Scientist: The target is a nuclear transport factor 2 family protein from Actinomycetota: MPLDLPYPDDDDRSARAASLRSRDAVQAGDKERWLSLFTEDAVVADPVGPSVFDEVGDGHRGPDAIAAFWDAAIAPNSVHMDIYRSHAGANQVANVATVTTTLGDGSQAEIDIVAVYTIDETSGLIESMRAYWEMSAMRFRPAPTD

The starting design is an antibody Fv: VH: QVQLQESGPGLVKPSETLSLTCTVSGFNLEHGLLHWVRQAPGKGLEWLGVITVDFYESYNTPFTSRLTISVDTSKNQFSLKLSSVTAADTAVYYCARELMNAIDHWGQGTLVTVSS VL: EIVLTQSPDFQSVTPKEKVTITCRASQSVKIALHWYQQKPDQSPKLLIKHASSLESGIPSRFSGSGSGTDFTLTINSLEAEDAATYYCQQAFSSPWTFGQGTKLEIK

With each chain numbered sequentially, how does it sit?

Colleague: Every structure and binding change here is a computational prediction, not an observation. The heavy chain covers the target's Pro50 to Glu55 loop, with heavy Met100 reaching between that loop and the helix carrying Ala68 and Ala72. Heavy CDR2 lies by target Ser136 and Phe140. The light chain meets the target from Asp71 to Pro76, and at Gly104.

Scientist: Take light K30L, F92Y and S94L. Lys30 and Phe92 rest on target Pro76, Phe92 also meets Gly104, and Ser94 grazes Asp105. Does this variant bind more poorly than the start, or not?

Colleague: It is predicted to bind far more poorly. No reliable pose emerges, so its contacts are unknown. Packing around target Pro76 may be disturbed, but no single replacement can be blamed.

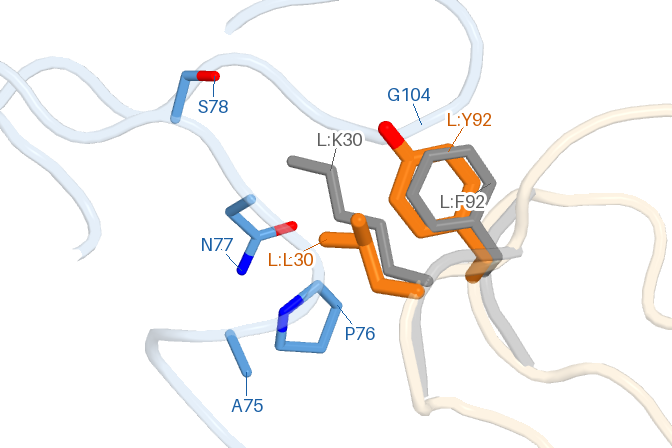
Light F92Y and K30L overlaid on the earlier pose near target Pro76 and Gly104, with old side chains gray, new ones orange and target residues blue. These views use one predicted model apiece and draw its polar contacts as dashes; the description keeps to bonds found in a majority of the models.

Scientist: Heavy L33W and Y56I change residues that touch target Val52 and Phe140, respectively. Does this variant bind more tightly than the start?

Colleague: No, far less tightly in the prediction, with no dependable placement. Tryptophan may crowd Val52, or isoleucine may cover Phe140 less well than a ring does.

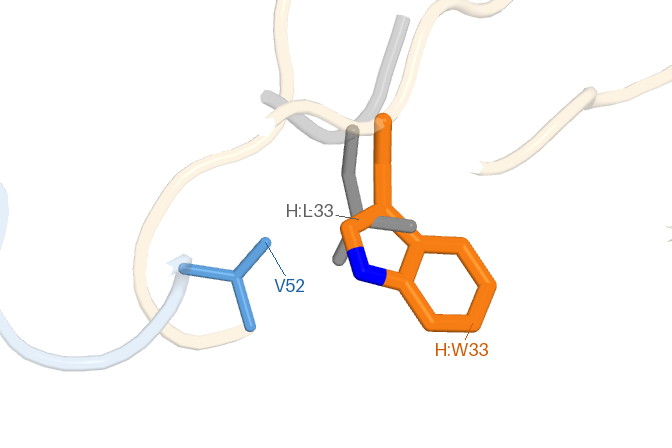
Heavy L33W beside target Val52.

Scientist: Heavy Phe27 skims target Glu55, and light Ser93 lies against target Gly104. How does binding shift, if at all, with heavy F27Y and light S93Q?

Colleague: Predicted binding shifts sharply downward, and the pose is uncertain. Glutamine may be too long to sit beside Gly104, though the tyrosine could also contribute.

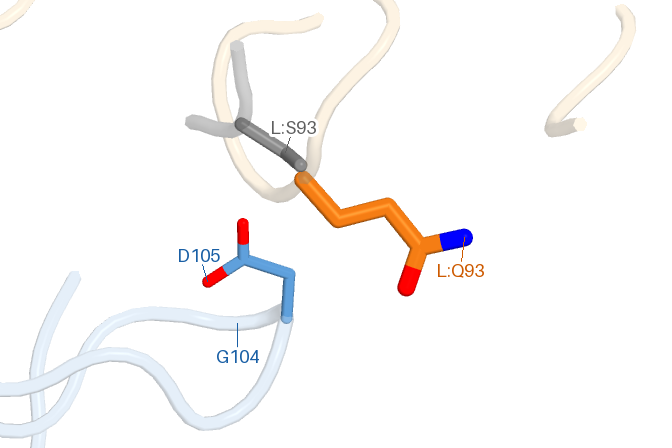
Light S93Q beside target Gly104 and Asp105.

Scientist: Heavy His31 touches target Pro50 and Ser51, hydrogen-bonding to the former's backbone. Heavy Met100 contacts target Phe53, His60, Ala68 and Ala72, and shares a backbone hydrogen bond with Val52. Would heavy H31Y with M100E be preferred?

Colleague: No, the start is expected to bind far better. The variant cannot be placed reliably. Burying glutamate's charge in a largely nonpolar pocket is a plausible cost, although H31Y is not separated from it.

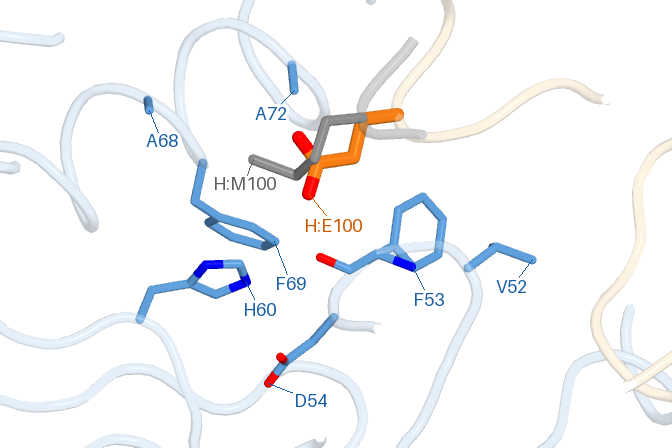
Heavy M100E among target Phe53, His60, Ala68 and Ala72.

Scientist: Consider heavy G32F, Y56I and N101F. The old residues respectively brush target Val52, lean on Phe140 and rest against Ala72. Is this variant stickier?

Colleague: No, it is modelled as far less sticky, with no trustworthy pose. Either new ring may lack room, and losing heavy Tyr56 could also matter.

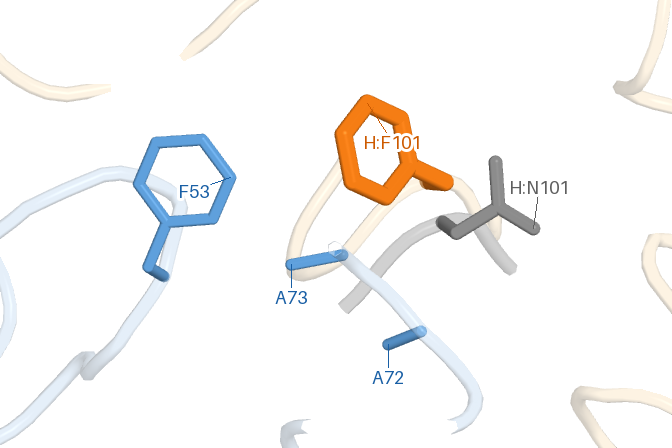
Heavy N101F near target Phe53, Ala72 and Ala73.

Scientist: Heavy R97S and light S93T replace the arginine that forms a salt bridge with target Glu55 and the serine against target Gly104. Is binding poorer, or not?

Colleague: Computed binding is far poorer, and the contacts are unresolved. Serine cannot supply the charge that pairs with Glu55, which is a likely cause, though threonine's branch might also fit badly.

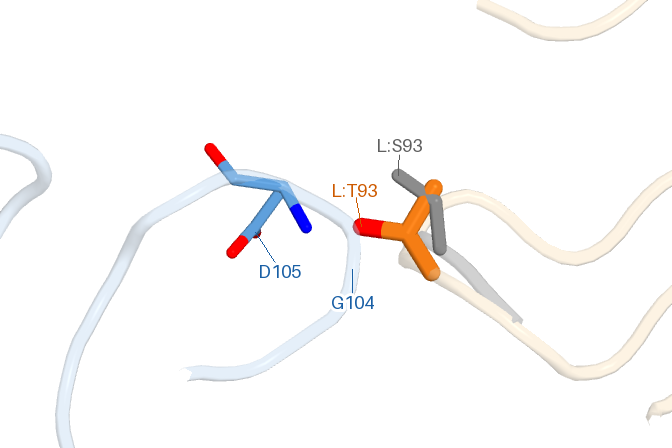
Light S93T overlaid on the earlier pose beside target Gly104 and Asp105.

Scientist: Heavy Phe55 has no consistent partner, while light Ser93 meets target Gly104. With heavy F55V and light S93A, is binding tighter?

Colleague: Yes, it is predicted to be tighter, making this the best design so far. Heavy Val55 contacts target Met135, Ser136 and Phe140, and light Ala93 touches both Gly104 and Asp105. Compact side chains seem to settle closer, though either replacement could account for the gain.

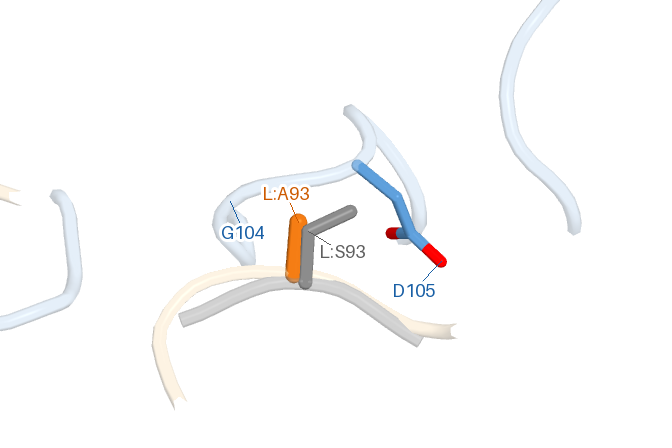
Light S93A beside target Gly104 and Asp105.

Scientist: On that design come heavy V55Y, L99Y and M100Y. Val55 has the contacts you just named, Leu99 touches target Val52 and Glu55, and Met100 occupies the pocket by target Phe53 and His60. How does binding shift?

Colleague: Upward in the prediction, so all three carry forward. Heavy Tyr99 hydrogen-bonds to the backbone of target Glu55. Heavy Tyr100 sits in the pocket and hydrogen-bonds to target His60, though the backbone bond to Val52 goes. Heavy Tyr55 keeps only Met135, and light His50 gains a hydrogen bond to target Asp71's backbone. Tyrosine's combination of ring and hydroxyl plausibly suits a nonpolar surface with polar edges, but the gain belongs to the set.

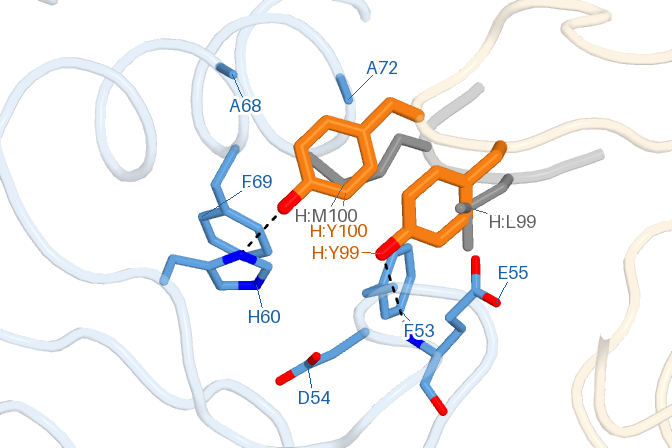
Heavy M100Y and L99Y near target Phe53, Glu55, His60 and Ala72.

Scientist: Light Lys30 touches target Pro76 and now hydrogen-bonds to Asn77's backbone, while light Phe92 spans Pro76 and Gly104. Do light K30F and F92S make the binder stickier?

Colleague: No, it is expected to be much less sticky, and has no convincing pose. Phenylalanine's side chain cannot donate that hydrogen bond, and serine offers proline little surface, so both may hurt.

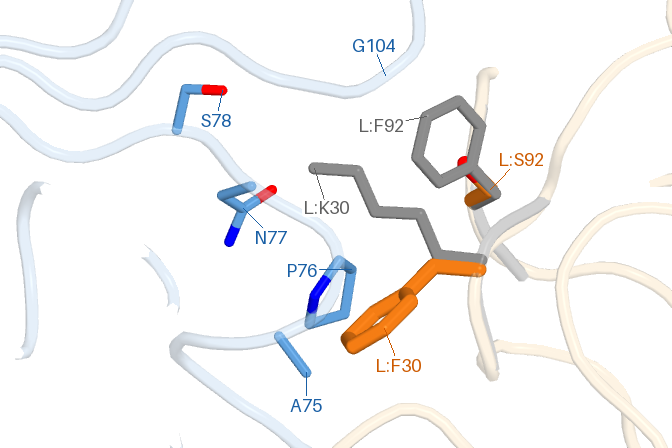
Light K30F and F92S overlaid on the earlier pose near target Pro76, Asn77 and Gly104.

Scientist: Heavy G32R and N101H change the glycine grazing target Val52 and the asparagine against target Ala72. Would this variant be preferred?

Colleague: No, the best design so far has much better predicted binding. The variant's placement is uncertain. Both positions again grow larger, which suggests limited room at one or both.

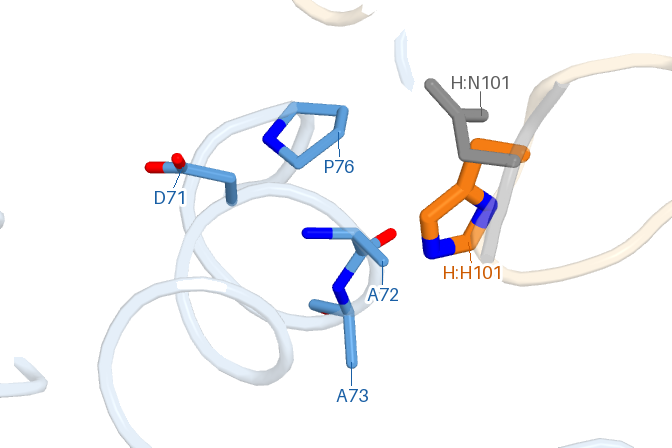
Heavy N101H overlaid on the earlier pose near target Asp71, Ala72 and Pro76.

Scientist: Heavy Thr52 makes no lasting contact, and heavy Tyr55 touches target Met135. With heavy T52L and Y55V, is binding poorer, or not?

Colleague: It is computed to be stronger, and this becomes the best design so far. Heavy Leu52 bridges target Val52 and Met135, while heavy Val55 reaches Met135 and Phe140. Together they probably make a more continuous hydrophobic surface, so Tyr55 may have contributed little to the earlier gain.

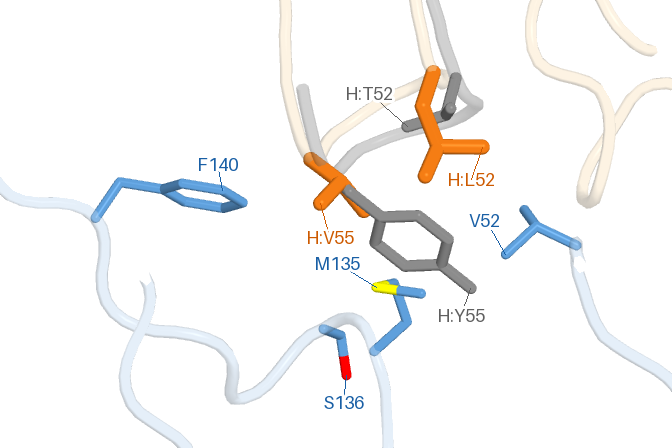
Heavy Y55V and T52L near target Val52, Met135 and Phe140.

Scientist: Take heavy F27V and V55G with light S94T. Phe27 skims target Glu55, Val55 meets Met135 and Phe140, and Ser94 brushes Asp105. Does this variant bind more tightly?

Colleague: No, it is modelled to bind less tightly. Light Thr94 gains a hydrogen bond to target Asp105, but heavy Val27 and Gly55 hold no consistent contacts. The lost hydrophobic packing may outweigh the new bond.

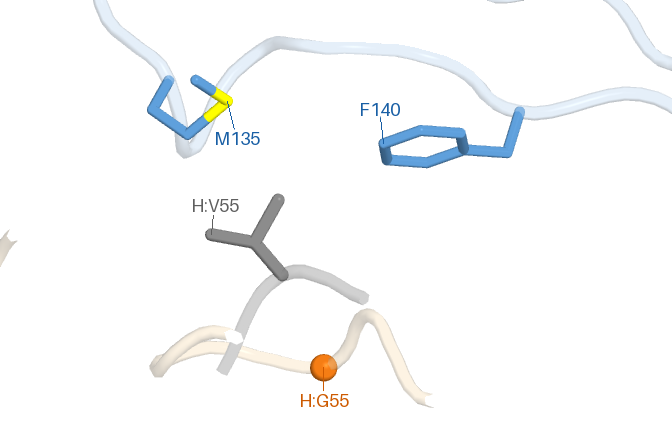
Heavy V55G beside target Met135 and Phe140.

Scientist: Heavy Val55 lies on target Met135 and Phe140, and heavy Asn101 on target Ala72. How does binding shift with heavy V55F and N101Y?

Colleague: Steeply downward in the prediction, with no reliable pose. The start accommodates heavy Phe55, so I suspect bulk at heavy 101, although the phenylalanine might fit differently with heavy Leu52 present.

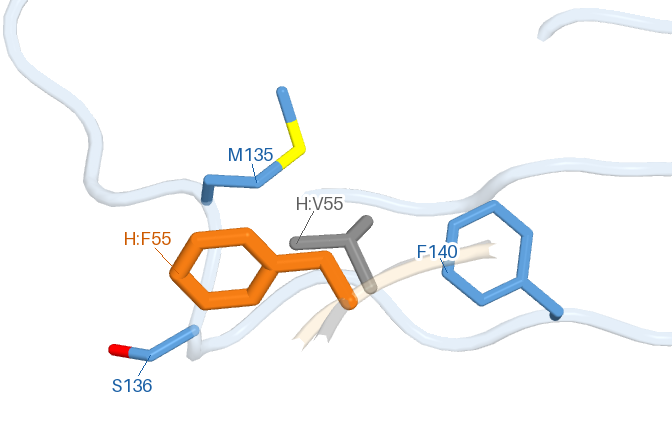
Heavy V55F near target Met135, Ser136 and Phe140.

Scientist: Heavy Tyr100 fills its pocket, hydrogen-bonding to target His60 and now Phe53's backbone, while heavy Asn101 touches target Ala72. Would heavy Y100G with N101S be preferred?

Colleague: No, the best design so far is predicted to bind far better. Heavy Gly100 only grazes target Ala72, heavy Ser101 hydrogen-bonds to that residue's backbone, and light His50 loses its bond to target Asp71. Emptying the pocket is probably the main cost.

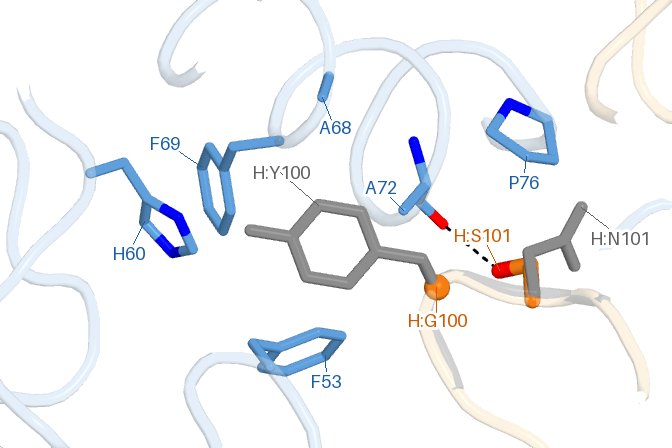
Heavy Y100G and N101S near target Phe53, His60, Ala68 and Ala72.

Scientist: Heavy V55I and N101G replace the valine on target Met135 and Phe140 and the asparagine on target Ala72. Is this variant stickier?

Colleague: No, it is computed to be about equally sticky, so neither replacement is kept. Heavy Ile55 adds contact with target Ser136, heavy Gly101 scarcely reaches Ala72, and light His50 loses its bond to Asp71. Small gains and losses may cancel, or neither change may matter much.

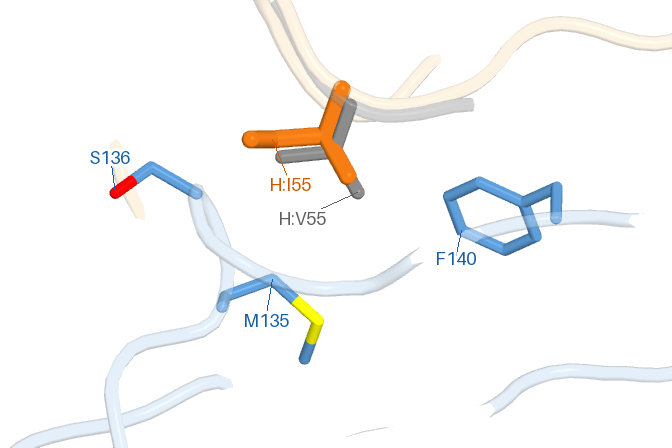
Heavy V55I near target Met135, Ser136 and Phe140.

Scientist: Which design is best overall?

Colleague: The one with heavy T52L, F55V, L99Y and M100Y plus light S93A. It has a confidently modelled interface and far better predicted binding than the start: VH: QVQLQESGPGLVKPSETLSLTCTVSGFNLEHGLLHWVRQAPGKGLEWLGVILVDVYESYNTPFTSRLTISVDTSKNQFSLKLSSVTAADTAVYYCAREYYNAIDHWGQGTLVTVSS VL: EIVLTQSPDFQSVTPKEKVTITCRASQSVKIALHWYQQKPDQSPKLLIKHASSLESGIPSRFSGSGSGTDFTLTINSLEAEDAATYYCQQAFASPWTFGQGTKLEIK

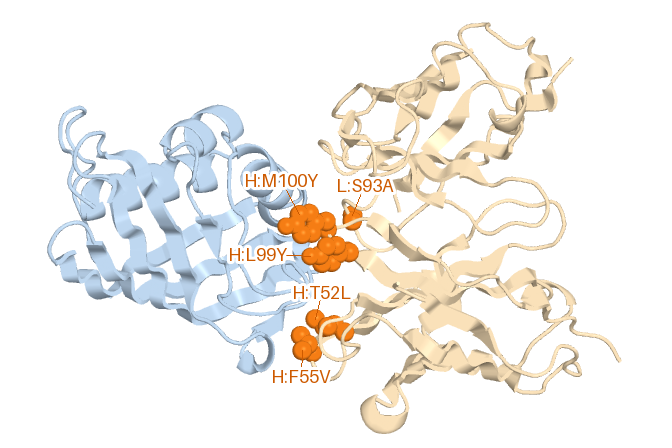
The whole final complex, with the target pale blue, the binder pale orange and side chains that differ from the start as orange spheres.

Scientist: What does this target want from a binder?

Colleague: The replacements come in groups, so each position's preference is an inference. At the center, the predictions favor tyrosine at heavy 100, filling the pocket by target Phe53 and His60, with heavy Tyr99 and Arg97 engaging target Glu55. They favor medium-sized aliphatic side chains at heavy 52 and 55 against target Val52, Met135 and Phe140, flanked by heavy Leu33 and Tyr56. On the light chain, they favor keeping Lys30 and Phe92 around target Pro76, and a small residue at 93 beside target Gly104.

They argue against charge or glycine at heavy 100, losing the salt bridge, stripping the side chain from heavy 55, and adding bulk at heavy 32, 33 or 101 or light 93. Variants that gain a hydrogen bond while giving up substantial packing are predicted to bind worse, so preserve the packing first.